# Nanobody substitutions against a Fusobacterium DUF5655 domain-containing protein

An asparagine on a β-strand lay at the center of the site studied on this target, a DUF5655 domain-containing protein from Fusobacterium. The binder was a 113-residue nanobody (VHH). All structures were modelled, and each outcome reflects a prediction about the interface rather than a measured affinity.

Target sequence: MSTWKFDDNFGYMESREYLDQIMKEFNDLFKTDGLLLNKTSVGIRFDSFKGYDISIEAFFIKVPRLDYKIEIFRIEQPLVKEYPITVFNSIVKQNEECWDIESLKEAVERITTSRRLNDIINNLRSRVLYAY

Starting nanobody: QVQLVESGGGLVQPGRSLRLSCAASGYDIKYSAMAWYRQAPGKQRELVASIDSRGDGEYADSVKGRFTISRDNGKNTVYLQMNSLKPEDTAVYYCNVSNGEYWGQGTQVTVSS

A model of the two together, with the target as the first chain:
């Protein structure tokens, strides 16, 4: 008998698919303006109260022509399970816990459709235009 | 601006109770985990209790069964009910948005004969 009892329940992670989708959507919308949405790993943090490790990723708008980037939000997600996910709005420094894909979408959309982010994006687009 | 204002502390005898309040403004706590920390003189600030956005609380072992964290999202307020207080509970108590940079000024709790 194997020491390991393994029930292969491998599947895609819907939160990951959604985040990849929103990056693709941004890049499709703004590639001709010279703006890109990228992510990078910030690190892993142990949460002593919850008893598990949390992965931290930061999402940036990059403007290669200006050699500039600005972080717009962070995602904190457990390594050993999909939820809860904390969305940290890096612009106003507020967070939301998300317990499913629907709340994740709502939290991210509050950031991506905000007036402050729209103003930031339009200002960066203008600076790229005048850099020519 | 986000503000967290703690209140309800005081000087009490061992075995008595206190209820702390944390009123938030400039921040809707409905979607966030909230926490109470405490710091005794010469010690590091320690997590006492947390409550997630669903209302489920978690506690440090030293306070389990004695302290209860709760939230009232309509009043944008978090509470810490502290029963059976002990001298080792003496500290400044702080409210915090979990993973947040926002802290209040704290409220002093002193448990002494």
């Amino acid at each position: 008998m194997s020491t390991w009892k393994f029930d292969d329940n491998f599947g895609y992670m819907e939160s990951r698919e959604y985040l990849d989708q929103i990056m693709k959507e941004f890049n499709d919308l703004f590639k001709t303006d010279g703006l890109l949405l990228n992510k990078t790993s910030v690190g892993i943090r142990f949460d002593s109260f919850k008893g598990y490790d949390i992965s931290i990723e930061a999402f940036f708008i990059k403007v290669p022509r200006l050699d500039y980037k600005i972080e717009i939000f962070r995602i904190e997600q457990p390594l050993v399970k999909e939820y809860p996910i904390t969305v940290f709005n890096s612009i106003v420094k507020q967070n939301e816990e998300c317990w499913d894909i629907e709340s994740l979408k709502e939290a991210v959309e509050r950031i991506t459709t905000s007036r402050r982010l729209n103003d930031i994006i339009n200002n960066l687009r203008s600076r790229v235009l005048y850099a020519y | 601006q986000v503000q967290l204002v703690e209140s309800g502390g005081g000087l009490v005898q061992p075995g008595r109770s206190l209820r702390l309040s944390c009123a938030a403004s400039g921040y809707d706590i409905k979607y966030s985990a909230m926490a109470w920390y405490r710091q005794a003189p010469g010690k590091q600030r320690e997590l006492v209790a947390s409550i997630d956005s669903r209302g489920d609380g978690e506690y440090a072992d030293s306070v389990k069964g004695r302290f209860t964290i709760s939230r009232d999202n309509g009043k944008n307020t978090v509470y810490l009910q502290m029963n059976s207080l002990k001298p080792e509970d003496t500290a400044v108590y702080y409210c915090n948005v979990s993973n947040g940079e926002y802290w209040g000024q704290g409220t002093q709790v002193t448990v002494s004969s």

Numbering is sequential along each chain and follows no antibody scheme. In the starting model, nanobody CDR1 and CDR3 met the target strand running from K93 through the central N95 to E97, and CDR3 also reached target R45 and E76. CDR2 lay against target E97 and W99 and, with nearby framework residues, against target F49. Each variant was built on and compared with the baseline, the best design at that point. All substitutions were in the nanobody, and target residues are identified as such.

(1) G26H/S53T/N99R was computed to be favorable. In CDR3, N99 had hydrogen-bonded to target R45 and E76. The longer, cationic R99 formed a salt bridge with target E76 and lay against target R45 despite their like charges. T53 in CDR2 kept the serine's hydrogen bonds to target E97 and W99, while H26 in CDR1 made no lasting contact. The salt bridge was a plausible source of the gain, although no substitution was tested alone. All three entered the baseline.

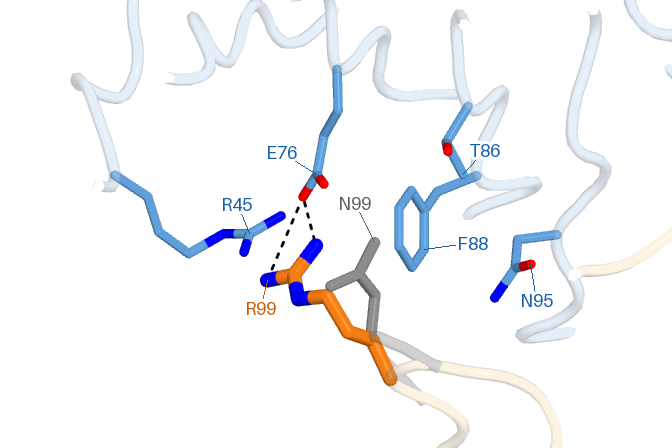
N99R beside target R45, E76 and F88, with the old side chain in gray, the new one in orange and target residues in blue. Only one of the repeated predictions is pictured each time, with dashes for its possible hydrogen bonds; the text counts only contacts that most of the models share.

(2) Y59F was computed to be neutral. Tyrosine and phenylalanine at this CDR2 position both only grazed target F49, so the hydroxyl appeared to contribute little. The baseline kept Y59.

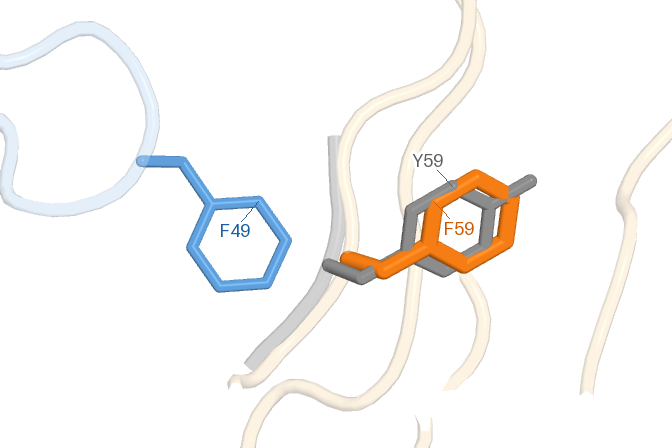
Y59F near target F49.

(3) The single substitution V97Q was computed to be favorable. Valine in CDR3 had scarcely reached target N95, whereas glutamine rested against it and hydrogen-bonded to both its backbone and its side chain. Nanobody S32 also regained a hydrogen bond to that residue, lost in variant 1. A longer side chain ending in an amide, which can both donate and accept hydrogen bonds, appeared well matched to the asparagine. Q97 was carried forward.

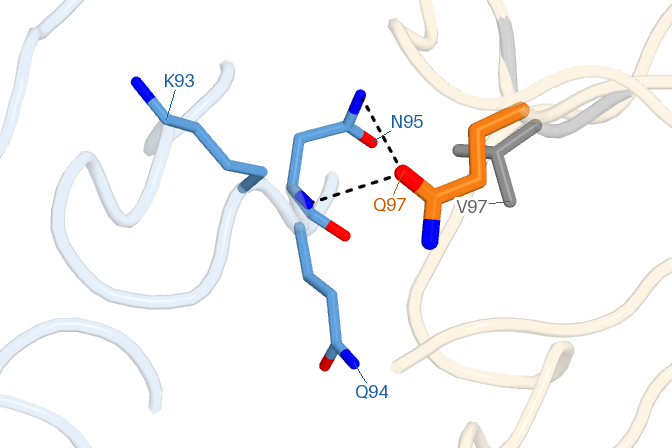
V97Q beside target K93, Q94 and N95.

(4) A33R/E58N/Q97V was computed to be strongly unfavorable. Restoring valine removed the glutamine's hydrogen bonds to target N95, undoing the previous step. In CDR1, R33 replaced a marginal alanine contact with a salt bridge to target E97, but also pressed against the like-charged target K50. N58 in CDR2 preserved contact with target F49, although framework A60 lost it. The reversion probably explained part of the decline, and the variant was discarded.

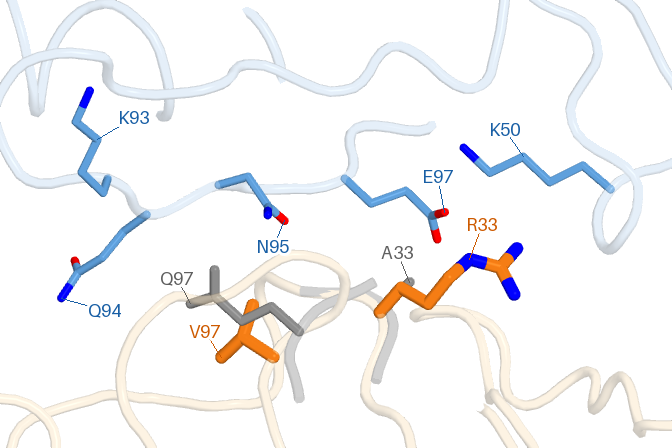
Q97V and A33R with target K50, N95 and E97.

(5) For D52K/R54V/Q97E, the computed effect was strongly unfavorable. The complex could not be modelled reliably, so no new contacts could be assigned. In the baseline, D52 and R54 of CDR2 had both rested against target W99, and Q97 had bonded to target N95. Glutamate lacks the donor group of glutamine, but its effect could not be separated from the CDR2 changes. The baseline stood.

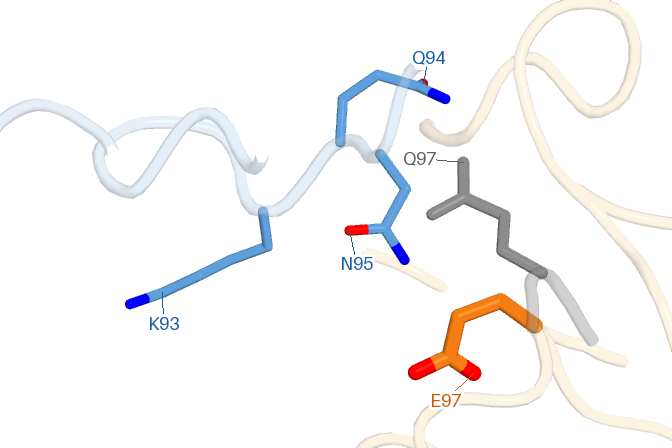
Q97E near target K93, Q94 and N95.

(6) Y31R/S32D/Y102G proved unfavorable in the computation. The Y31 ring in CDR1 had lain against target E96 and R110. Arginine kept the main-chain hydrogen bond to target E97 and formed a salt bridge with target E96, but brought positive charge close to target R110. D32 bonded to the side chain of target N95 but no longer to its backbone, and nanobody Q97 also lost its bond to that backbone. G102 in CDR3 gave up the contact with target K93. These losses may have outweighed the new ion pair, and nothing was retained.

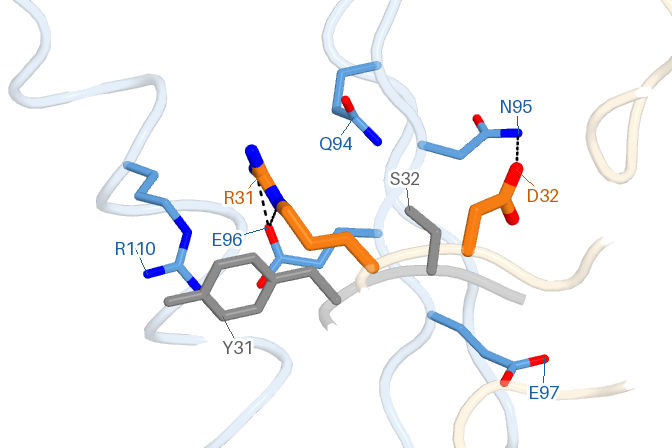
Y31R and S32D with target N95, E96, E97 and R110.

(7) Three CDR1 substitutions, Y27F/Y31K/A33W, were together computed to be strongly unfavorable. No dependable binding geometry emerged. Phenylalanine lacked the hydroxyl with which Y27 had presumably bonded to the backbone of target N95, lysine removed the ring beside target E96 and R110, and tryptophan added bulk near target E97. Any of these could have contributed, and the baseline was unchanged.

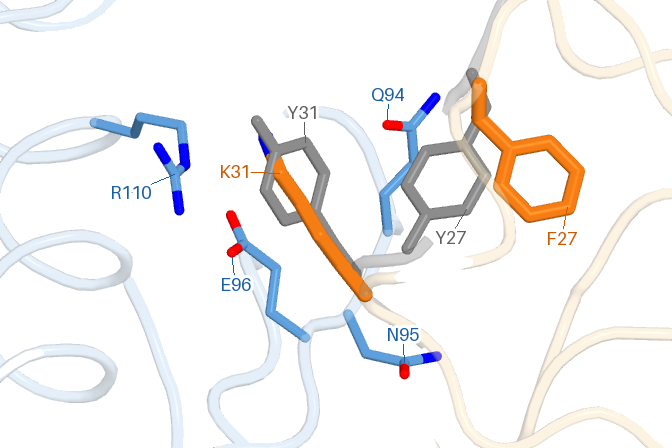
Y31K and Y27F near target Q94, N95, E96 and R110.

(8) In CDR3, R99Y/E101R/Y102D was computed to be unfavorable. Y99 stayed against target R45 and hydrogen-bonded to target D47, but lost the arginine's salt bridge to target E76 and its contact with target F88. R101 placed positive charge near target R74, and D102 only brushed target K93, on which the tyrosine had rested. A poorer charge match was a reasonable explanation. The variant was set aside.

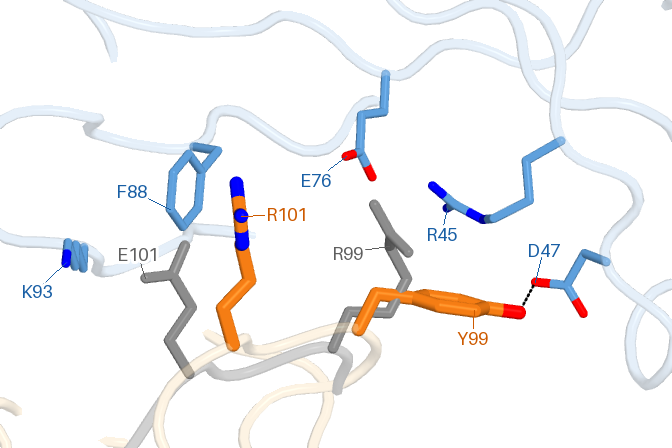
R99Y and E101R with target R45, D47, E76, F88 and K93.

(9) H26F/Y31V/A33I gave a strongly unfavorable computed result. F26, like histidine, remained peripheral to target Q94. V31 kept the main-chain bond to target E97 and contact with target E96, but no longer reached target R110. I33 put a branched hydrocarbon against the acidic target E97, and nanobody A60 lost contact with target F49. The added bulk may have shifted the binder, although these modest contact changes did not fully explain so large a decline. None was adopted.

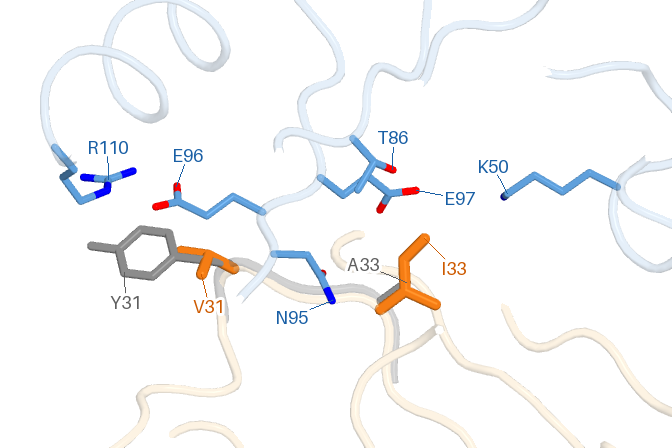
Y31V and A33I with target E96, E97 and R110.

(10) Y27S/R99S/Y102K was computed to be strongly unfavorable. S27 hydrogen-bonded to target Q94 but lacked the tyrosine's reach to the backbone of target N95. S99 bonded to target R45 while forfeiting target E76 and F88. K102 made no persistent contact, possibly because it shared the charge of target K93. Small polar residues appeared to be poor replacements for the larger side chains, and the baseline was kept.

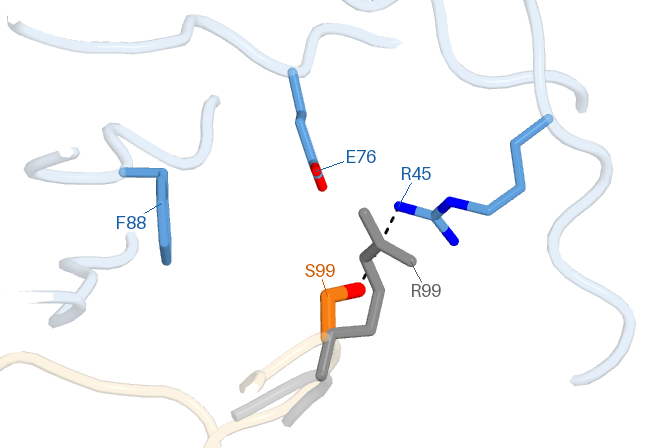
R99S beside target R45, E76 and F88.

(11) E58N/S98Y/Y102N was computed to be favorable. S98 in CDR3 had contributed only a main-chain hydrogen bond to target N95. Tyrosine kept this, extended against target D47 and K50, and hydrogen-bonded to the aspartate. N102 exchanged ring contact with target K93 for a hydrogen bond to its backbone, and N58 remained against target F49. Nanobody Y27 lost contact with target Q94, and S32 lost a bond to target N95. The added reach of Y98 was a likely but untested explanation, and all three substitutions joined the baseline.

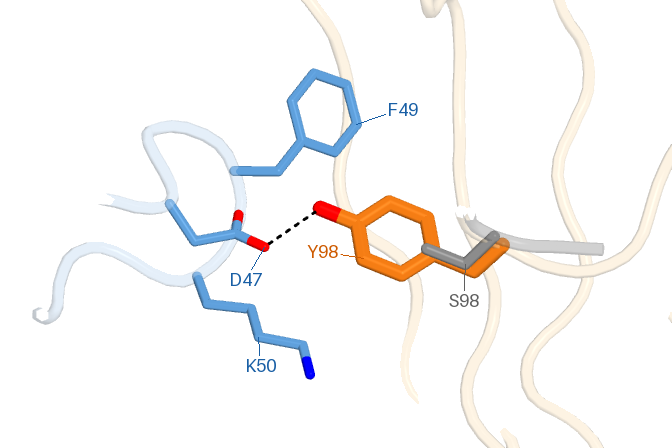
S98Y with target D47, F49 and K50.

(12) N58G left the computed outcome essentially unchanged. Removing the side chain reduced contact with target F49 to a glancing one, suggesting that this position added little beyond nanobody L47, S50 and A60, which also bordered that ring. N58 stayed.

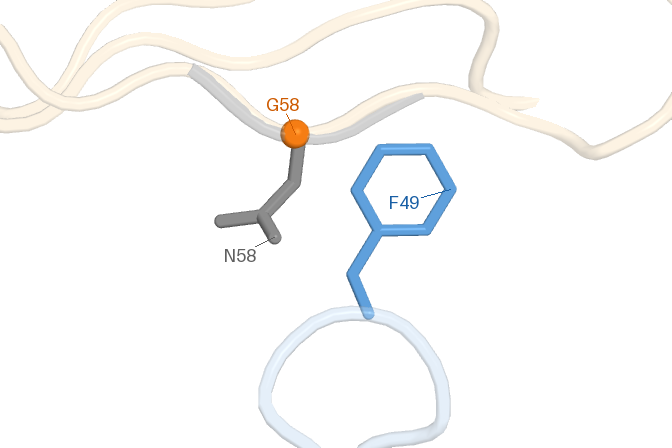
N58G near target F49.

(13) R54G/G100S/N102Y was strongly unfavorable by computation. Glycine abolished the contact between R54 and target W99, whose indole ring offers a good surface for a long, cationic side chain. Y102 lost the bond to the backbone of target K93 and hardly met that residue. Serine at CDR3 position 100 was as marginal to target N95 as glycine had been. Both losses could have mattered, and the variant was dropped.

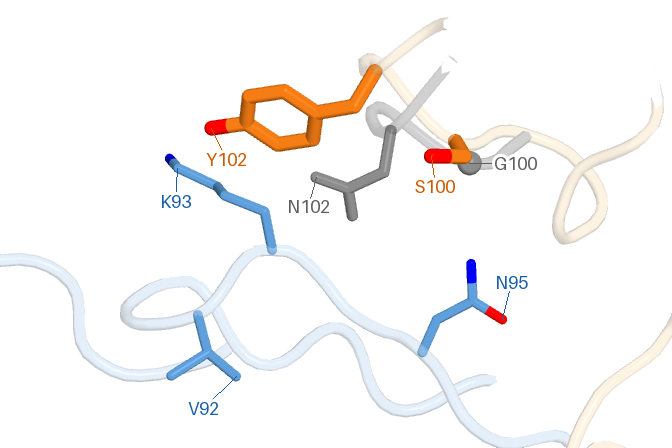
N102Y and G100S near target V92, K93 and N95.

(14) The combination Y31D/R99Y/N102E was computed to be strongly unfavorable. D31 kept the main-chain bond to target E97, but set a carboxylate beside the acidic target E96 and lost target R110. Y99 again traded the salt bridge with target E76 for a hydrogen bond to target D47. E102 lay against target K93 without the backbone bond. Charge repulsion and the missing ion pair probably outweighed small gains elsewhere. The baseline did not change.

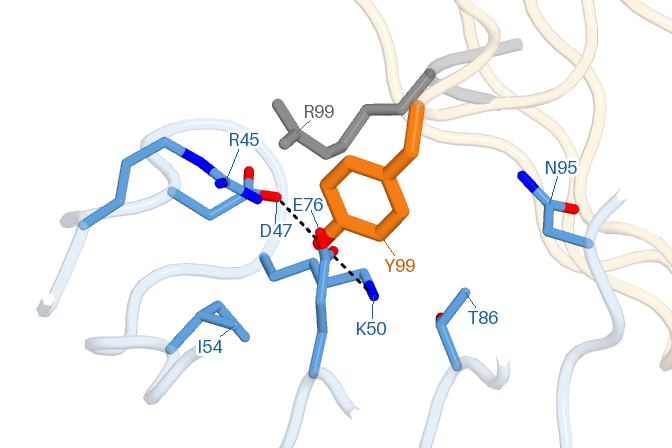
R99Y among target R45, D47 and E76.

(15) H26M/A33Y/N102Y was computed to be strongly unfavorable. M26 stayed at the margin of target Q94, and Y102 rested on target K93 without bonding to its backbone. Y33 filled the space against target K50 and E97, while nanobody A60 lost target F49 and R99 lost target F88. The same A60 loss had accompanied arginine and isoleucine at position 33, suggesting that bulk there displaced the binder. The variant was not kept.

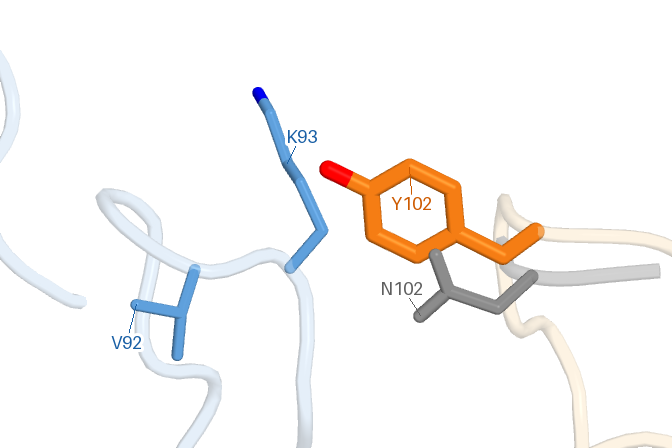
N102Y beside target V92 and K93.

(16) For S32L/Y59H/R99Y, the computed change was unfavorable. Leucine could not reproduce the serine's hydrogen bond to the backbone of target N95, and H59 remained peripheral to target F49. Y99 lay against target R45, D47 and I54 and bonded to the aspartate, but lacked the salt bridge. Nanobody V2 and Y27 gained hydrogen bonds, while T53 lost its bond to target W99 and Q97 loosened against target N95. The lost polar contacts appeared to dominate, and the baseline was retained.

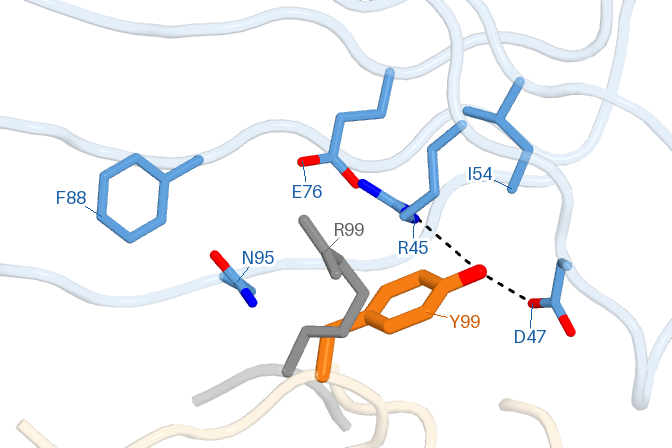
R99Y with target R45, D47, I54 and E76.

(17) T53R was computed to be neutral. Arginine kept the main-chain hydrogen bond to target E97 and bonded to that residue's backbone, but lost the threonine's side-chain bonds to target E97 and W99. Nanobody D52 gained contact with the tryptophan. These changes appeared to offset one another, and T53 remained.

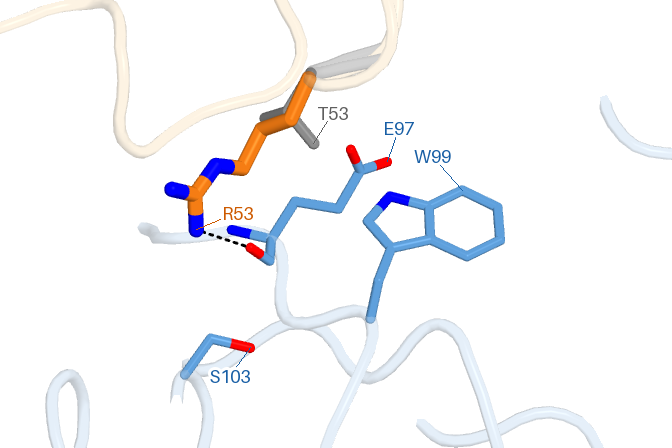
T53R beside target E97, W99 and S103.

The best design was variant 11, which carried G26H/S53T/E58N/V97Q/S98Y/N99R/Y102N. It was computed to be strongly favorable relative to the starting nanobody, and its interface was predicted with confidence.

Final nanobody: QVQLVESGGGLVQPGRSLRLSCAASHYDIKYSAMAWYRQAPGKQRELVASIDTRGDGNYADSVKGRFTISRDNGKNTVYLQMNSLKPEDTAVYYCNQYRGENWGQGTQVTVSS

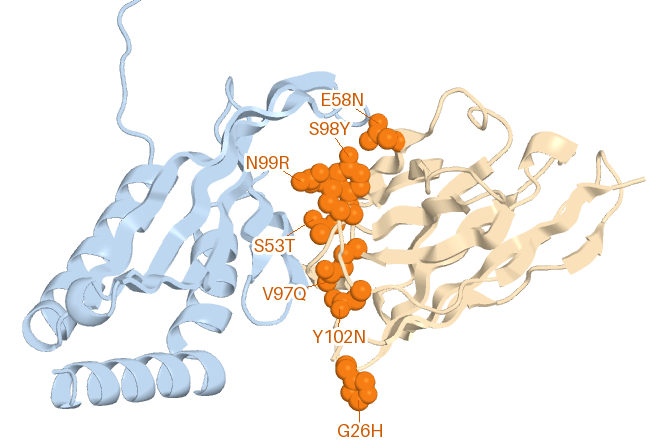
The final complex, with the target in pale blue, the nanobody in pale orange and side chains differing from the start as orange spheres.

Overall, the predictions favored a binder that hydrogen-bonded along the target strand from K93 to E97. Target N95 was the hub, engaged by nanobody Y27, S32, Q97 and the main chain of Y98, and glutamine at position 97 was the only gain shown in isolation. Evidence from combined substitutions favored tyrosine at 98 reaching target D47 and K50, arginine at 99 pairing with target E76, and asparagine at 102 bonding to the backbone of target K93. It also supported keeping the Y31 ring against target E96 and R110, and R54 against target W99. Nanobody L47, S50 and A60 bordered target F49, while positions 53, 58 and 59 tolerated the single changes tried.

The predictions argued against enlarging A33, replacing Y27, Y31, R54 or R99, and removing hydrogen bonds to target N95, although most of these changes were never tested alone. Because acidic and basic residues lay close together on this target, an added charge could gain one partner while approaching a like charge, and a new salt bridge did not by itself ensure a favorable prediction.